Q: The target is a phosphopantetheine-binding protein from Alteromonadaceae: MNNEQTLKTVITRLILEIAPEADIESLDPNEDFREELDLDSIDFMNLLEAVNLETGVTISESDYDQVNTLQSMIEYIESKK

The starting antibody Fv, numbered sequentially along each chain, is: VH: QVQLQESGPGLVKPSETLSLTCTVSGFSYKFLAVHWVRQAPGKGLEWLGVILSSGSTYYNTPFTSRLTISVDTSKNQFSLKLSSVTAADTAVYYCARGRRGTPEHWGQGTLVTVSS VL: EIVLTQSPDFQSVTPKEKVTITCRASQSVGRFLHWYQQKPDQSPKLLIKHASKLESGIPSRFSGSGSGTDFTLTINSLEAEDAATYYCQQDYIISLTFGQGTKLEIK

The predicted pose of the binder on its target:
Amino acid sequence: MNNEQTLKTVITRLILEIAPEADIESLDPNEDFREELDLDSIDFMNLLEAVNLETGVTISESDYDQVNTLQSMIEYIESKK
Amino acid sequence: QVQLQESGPGLVKPSETLSLTCTVSGFSYKFLAVHWVRQAPGKGLEWLGVILSSGSTYYNTPFTSRLTISVDTSKNQFSLKLSSVTAADTAVYYCARGRRGTPEHWGQGTLVTVSS
Amino acid sequence: EIVLTQSPDFQSVTPKEKVTITCRASQSVGRFLHWYQQKPDQSPKLLIKHASKLESGIPSRFSGSGSGTDFTLTINSLEAEDAATYYCQQDYIISLTFGQGTKLEIK
Repeated sequence: MNNEQTLKTVITRLILEIAPEADIESLDPNEDFREELDLDSIDFMNLLEAVNLETGVTISESDYDQVNTLQSMIEYIESKK
Repeated sequence: QVQLQESGPGLVKPSETLSLTCTVSGFSYKFLAVHWVRQAPGKGLEWLGVILSSGSTYYNTPFTSRLTISVDTSKNQFSLKLSSVTAADTAVYYCARGRRGTPEHWGQGTLVTVSS
Repeated sequence: EIVLTQSPDFQSVTPKEKVTITCRASQSVGRFLHWYQQKPDQSPKLLIKHASKLESGIPSRFSGSGSGTDFTLTINSLEAEDAATYYCQQDYIISLTFGQGTKLEIK
């Protein structure tokens, strides 16, 4: 994954696999997607595991507060490549 | 219909290992979370841990050294082992599952008494 | 760990009255606060998900409100079968936690 649009597509697909009812089209990429899409802590762990499998990037527990929006998660993943 | 059934010995001696199973039917979801929760007689609910479909486990901090949660996906069977038990571990033990992470479907619970 | 503190611990109530139970979280849980009912010798039963979403089959006299740290469960016209212990629960972070419970008895 080497651009923001490709990462956005991957992350949003993974969210929809976890929560098919999520309203991705209405999501502001700078708002907390867990609260906006009702993703609980288990959903979040599943997402992080799937992101690691797709991108090779591990998001450590100390950094969870840096990936709470779609935009910040994309930037985090890009910074670790 | 989602059904969960706990089973195991009702009596365990101090210092031994408590071992329970939970048989789950009616699940076919890609993302699975099965929780274990206990309730000492006359007390509140205490979350023990969860296992995800990936096999990853997350344990409540006081139990990290004594608790093992596992799954046999071929039997839809989840297991809980709690080592070095004392009388403080006497409780009704529940397994529970939701569509995602909220425990919506609960077994009936099984009482485990720790006594000499 | 997020600690959930319920109030009151116990309440003796008259049928048809309005009952309010509160749950306070030690840090914000957003809307990730859920309410359970547990009758004697039974498993907990989910009443309300995400602070205010009433579960299917739960009577409309039950309602929930709040976000962040302060949450309320309301029973608008208490029925005899509502005598039970009520728990709040958060799943915003692992480990999941429950409040200490609120026992309701009918006068």

A: All structures and binding changes here are computed predictions, unconfirmed by measurement.

Q: What would you expect from light Gly30Thr + Phe32His + His50Asp? Light Gly30 has no steady contact, Phe32 lies against target Glu35, Asp38, Leu39 and Asp40, and light His50 meets target Asp38.

A: Expect weaker binding, likely. Light Thr30 reaches target Glu35, and light His32 hydrogen-bonds to target Asp38 and Leu39. But light Asp50 puts a negative charge beside target Asp38, and repulsion may outweigh those gains.

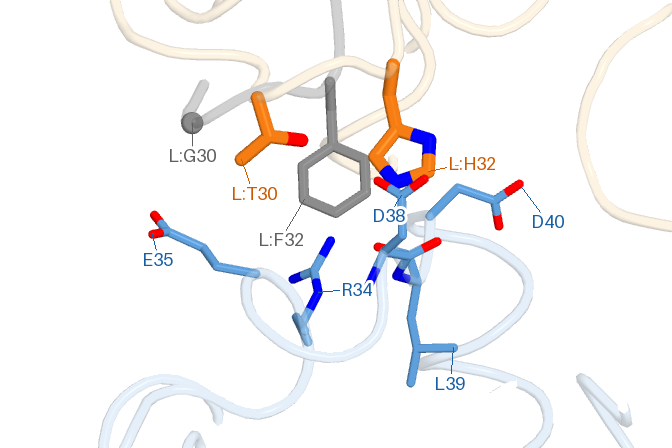
Light Phe32His and Gly30Thr near target Glu35 and Asp38, with old side chains gray, new ones orange and target residues blue. Here and below, any dashes link polar atoms that lie close in one sampled model; the discussion ignores those that don't recur across predictions.

Q: Assume heavy Ala33Ser is introduced, where alanine grazes target Ile42. Is binding predicted to drop?

A: No, it's predicted to stay about level, so the starting design remains the template. Serine also only grazes Ile42, probably because it is similarly small.

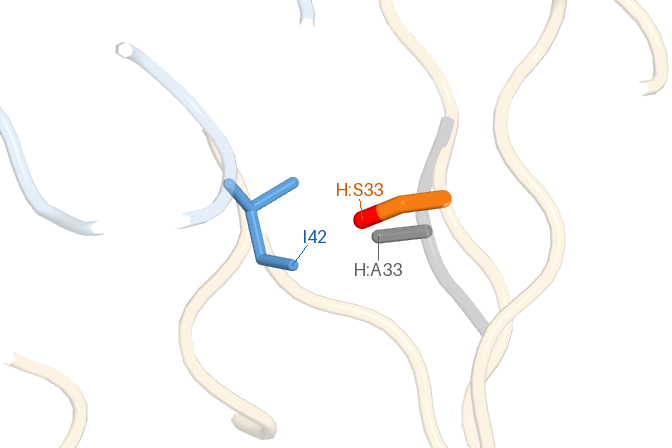
Heavy Ala33Ser beside target Ile42.

Q: Indicate whether heavy Gly101Phe raises, lowers or preserves binding. This CDR-H3 glycine lightly touches target Asp40 and Ile42.

A: It lowers predicted binding sharply. No reliable pose emerges, but there may be no room for a ring.

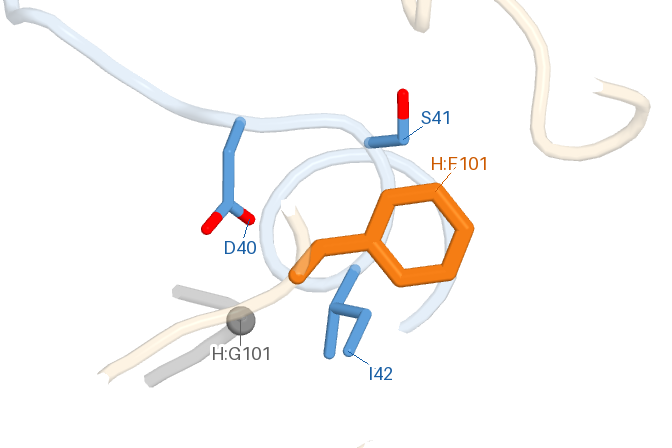
Heavy Gly101Phe near target Asp40, Ser41 and Ile42.

Q: Imagine the template with heavy Arg100Val + light Arg31Asn + light Ile93His. Heavy Arg100 salt-bridges target Glu21 and Asp43, light Arg31 pairs with target Asp38, and light Ile93 brushes target Ser41. How would affinity compare?

A: Predicted affinity is far lower, with no dependable structure. Removing two positive charges facing an acidic surface is a plausible cause.

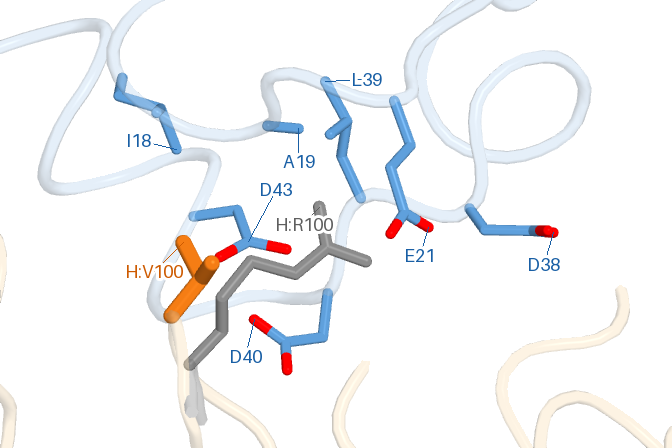
Heavy Arg100Val near target Glu21 and Asp43.

Q: Tell me what heavy Phe31Gln + heavy Leu52Phe + light Asp91Lys does to affinity. Heavy Phe31 rests on target Glu17, Ile18 and Asn46, heavy Leu52 skims the target helix around Met45, and light Asp91 contacts target Asp40 and Ser41.

A: It greatly lowers predicted affinity. The pose is uncertain, so lost aromatic packing and crowding by the larger replacements are only guesses.

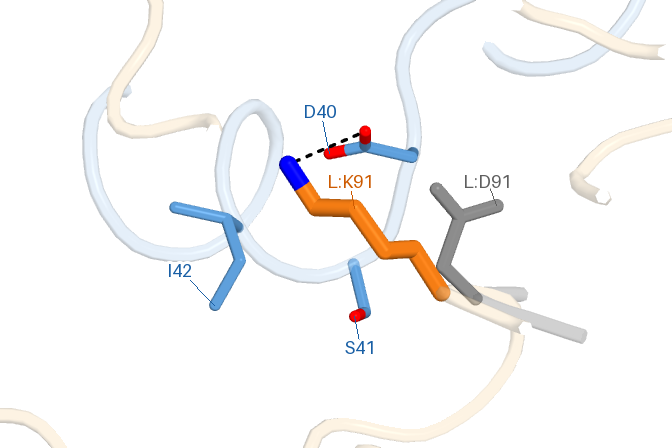
Light Asp91Lys near target Asp40 and Ser41.

Q: What would you expect from heavy Phe31Met + heavy Arg100Met + light Gly30Lys? This replaces the ring on target Ile18, the arginine bridging target Glu21 and Asp43, and a glycine without steady contacts.

A: Expect much weaker binding. The mutant cannot be placed confidently, but methionine cannot form salt bridges, which may contribute.

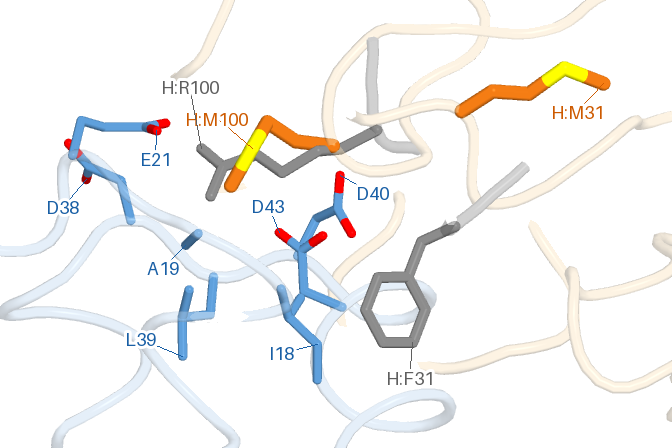
Heavy Arg100Met and Phe31Met near target Ile18, Glu21 and Asp43.

Q: Assume heavy Gly101His replaces the glycine that grazes target Asp40 and Ile42. Is binding predicted to drop?

A: Yes, it's predicted to drop steeply. The histidine's backbone hydrogen-bonds to target Asp40, but heavy Arg99 loses its salt bridge to target Glu21. Bulk here probably disturbs the loop.

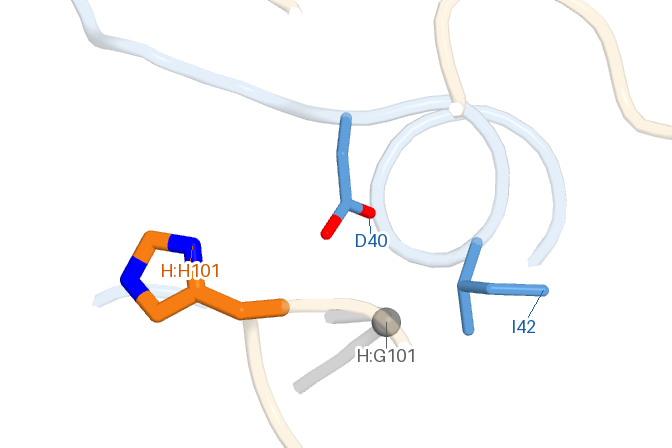
Heavy Gly101His beside target Asp40 and Ile42.

Q: Indicate whether light Arg31Lys + Phe32Tyr + Lys53Asn raises, lowers or preserves binding. Light Arg31 and Lys53 both salt-bridge target Asp38, and light Phe32 covers that target loop.

A: It lowers predicted binding a great deal. Both bridges disappear, light Tyr32 turns to target Asp32, Arg34 and Glu35, and light Asp91 loses contacts with target Asp40 and Ser41. The light chain seems to lose its hold on the acidic loop, although two of the mutations look conservative.

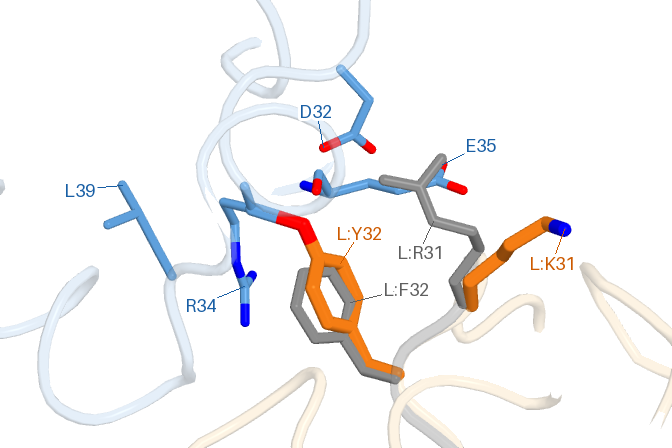
Light Phe32Tyr and Arg31Lys near target Asp32, Arg34 and Glu35, with the old binder laid onto the new pose.

Q: Imagine only light Asp91Thr. This CDR-L3 aspartate sits against target Asp40, while its backbone hydrogen-bonds to target Ser41. How would affinity compare?

A: Predicted affinity is higher, and this mutant becomes the template. Threonine keeps the packing and backbone bonds, so the gain probably comes from relieving repulsion between two acids.

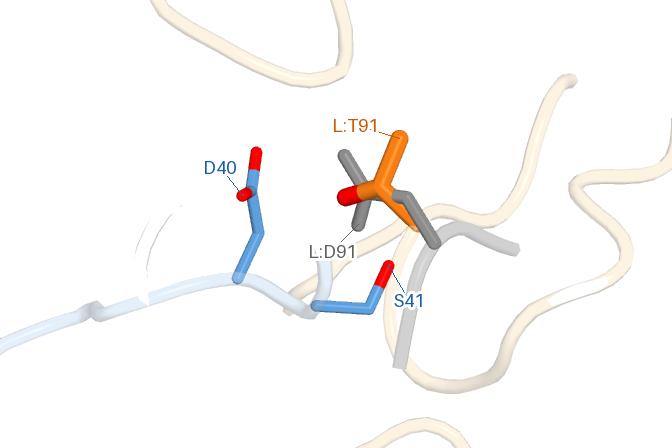
Light Asp91Thr beside target Asp40 and Ser41.

Q: Tell me what heavy Phe31Tyr + heavy Arg99Asp + light Ile94Val does to affinity. Heavy Phe31 lies on target Glu17, Ile18 and Asn46, heavy Arg99 bonds to target Ile18's backbone, and light Ile94 brushes target Ser41, Ile42 and Met45.

A: It lowers predicted affinity. Heavy Tyr31 adds a hydrogen bond to target Glu17 and light Val94 settles against target Met45, but heavy Asp99 has no lasting contact and heavy Gly101 loses its bond to target Asp40. Reversing a charge near this acidic surface is the likeliest cause.

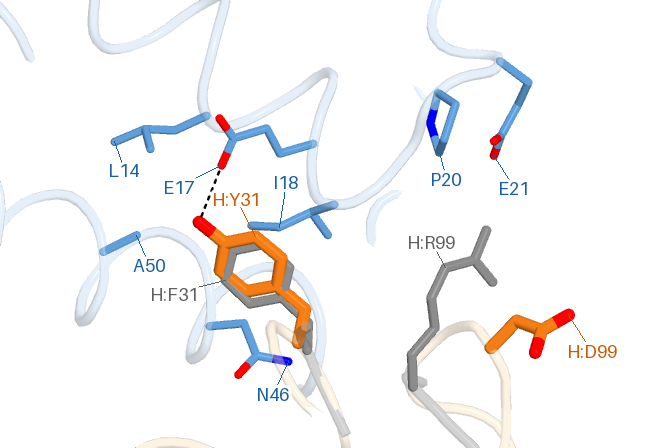
Heavy Phe31Tyr and Arg99Asp near target Glu17, Ile18 and Glu21.

Q: What would you expect from heavy Arg100Lys, where arginine salt-bridges target Glu21 and Asp43?

A: Expect stronger binding, probably, and the mutation joins the template. Lysine keeps both bridges and adds a hydrogen bond to target Asp38's backbone. Its compact charged tip may fit better among these groups.

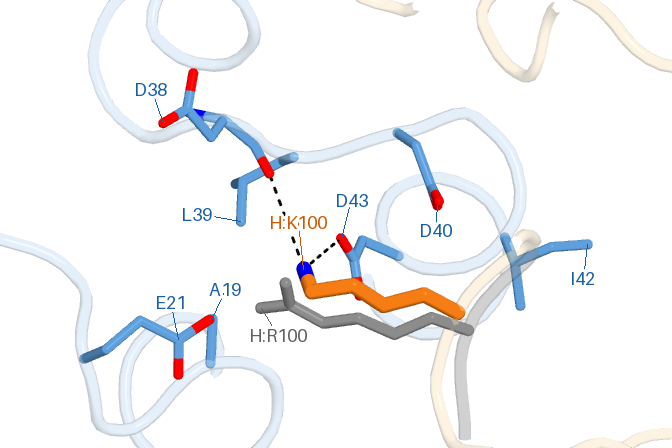
Heavy Arg100Lys near target Glu21, Asp38 and Asp43.

Q: Assume heavy Phe31Tyr + light Gly30Ser + light Ile93Ser is introduced. The phenylalanine contacts target Glu17, Ile18 and Asn46, while the glycine just reaches target Glu35 and the isoleucine grazes target Ser41. Is binding predicted to drop?

A: No, it's predicted to rise, and all three carry forward. Heavy Tyr31 keeps the ring's contacts, light Ser30 rests against target Glu35, and light Ser93's backbone bonds to target Ser41. Heavy Val50 and Leu52 also close onto target Ile42. The fit seems snugger, though no single mutation can take the credit.

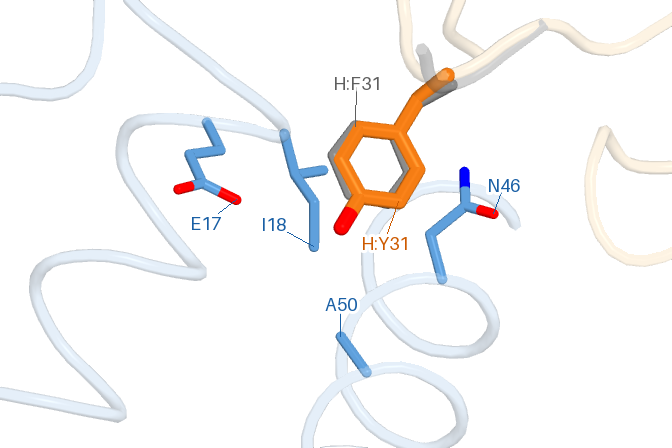
Heavy Phe31Tyr near target Glu17, Ile18 and Asn46.

Q: Indicate whether heavy Ala33Leu raises, lowers or preserves binding, given alanine's faint contact with target Ile42.

A: It lowers predicted binding. Leucine presses against target Ile42, but heavy His35 loses its own contact there. The larger side chain apparently displaces a useful neighbor.

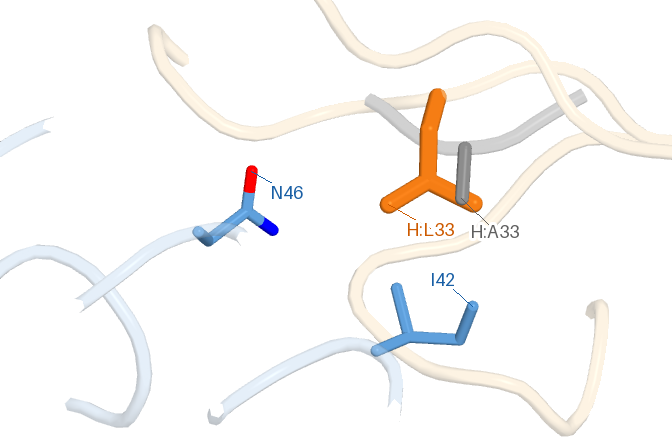
Heavy Ala33Leu near target Ile42 and Asn46.

Q: Imagine the template with heavy Gly101Arg, where glycine's backbone now bonds to target Asp40. How would affinity compare?

A: Predicted affinity is far lower, without a trustworthy pose. As with phenylalanine and histidine, size or lost backbone flexibility is the likely problem, even with a charge that complements the target.

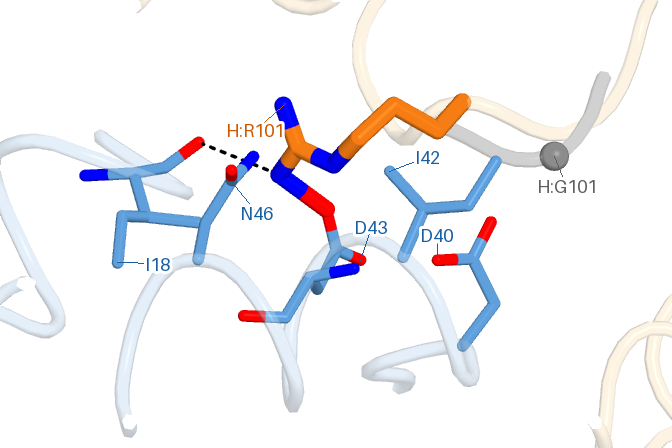
Heavy Gly101Arg near target Asp40, Ile42 and Asp43.

Q: Tell me what heavy Lys100Val does to affinity. The lysine holds target Glu21, Asp43 and the backbone of Asp38.

A: It lowers predicted affinity severely. Valine still touches target Asp43 but loses both salt bridges and the hydrogen bond, while other contacts shift. This single mutation suggests that the charge matters, consistent with the earlier valine and methionine mutants.

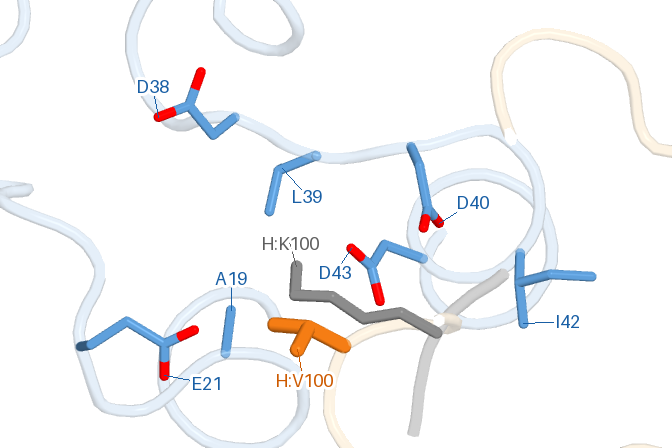
Heavy Lys100Val near target Glu21, Asp38 and Asp43.

Q: What would you expect from heavy Ser56His, where serine hydrogen-bonds to target Glu49?

A: Expect roughly unchanged binding, so the template keeps serine. Histidine preserves the bond, and its extra packing against Glu49 seems to add little.

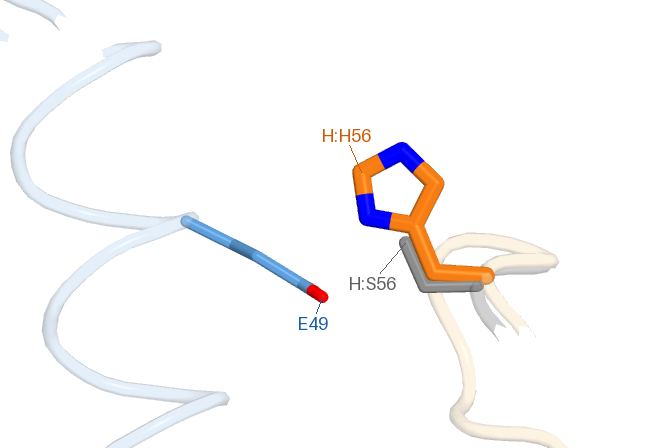
Heavy Ser56His beside target Glu49.

Q: Assume heavy Tyr31Arg + heavy Leu52Phe + light Ser30Ile is introduced. The tyrosine lies against target Glu17, Ile18 and Asn46, the leucine against target Ile42, and the serine against target Glu35. Is binding predicted to drop?

A: Yes, a large drop is predicted. Heavy Arg31 salt-bridges target Glu17 and Glu54, heavy Phe52 spreads over target Ile42, Met45 and Asn46, and light Ile30 stays on target Glu35. However, heavy Lys30, Tyr58 and Arg99 lose bonds to target Glu17, Glu49 and Ile18, respectively. That trade may be costly, but the contacts don't clearly explain so large a fall.

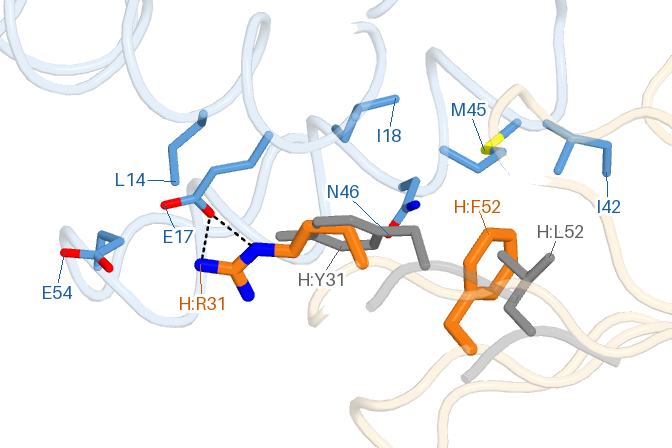
Heavy Tyr31Arg and Leu52Phe near target Glu17, Ile42, Met45 and Glu54.

Q: Which design comes out best overall?

A: The one carrying heavy Phe31Tyr + Arg100Lys and light Gly30Ser + Asp91Thr + Ile93Ser, predicted to bind far better than the start: VH: QVQLQESGPGLVKPSETLSLTCTVSGFSYKYLAVHWVRQAPGKGLEWLGVILSSGSTYYNTPFTSRLTISVDTSKNQFSLKLSSVTAADTAVYYCARGRKGTPEHWGQGTLVTVSS VL: EIVLTQSPDFQSVTPKEKVTITCRASQSVSRFLHWYQQKPDQSPKLLIKHASKLESGIPSRFSGSGSGTDFTLTINSLEAEDAATYYCQQTYSISLTFGQGTKLEIK

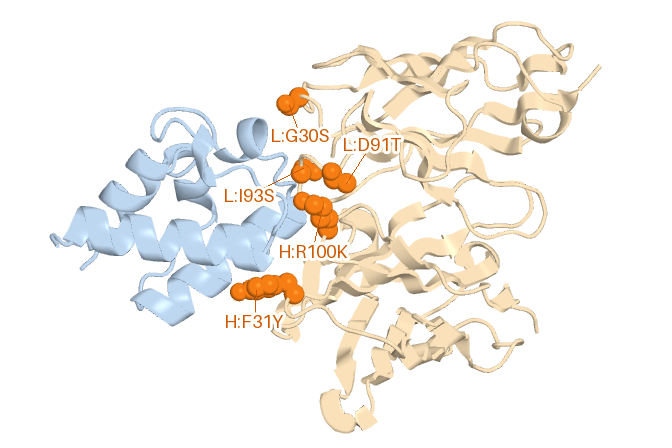
The final complex, with the target pale blue, the binder pale orange and side chains that differ from the start as orange spheres.

Q: What does this target want from a binder?

A: The predictions favor well-placed positive charges: lysine at heavy 100 between target Glu21 and Asp43, supported by heavy Arg99, with heavy Lys30 on target Glu17 and light Lys53 on target Asp38. Beside target Asp40, they prefer neutral threonine at light 91.

For packing, they favor an aromatic ring at heavy 31 on target Ile18, light Phe32 over the acidic loop, and heavy His35, Val50 and Leu52 around target Ile42. Hydrogen-bond donors at heavy 54, 56 and 58 suit target Glu49, and serines fit light 30 and 93. Most of these preferences rest on modelled contacts or combined mutations.

They argue against acids at light 50, light 91 and heavy 99, against losing the charge at heavy 100, and against bulk in tight places: keep heavy 33 small and heavy 101 glycine.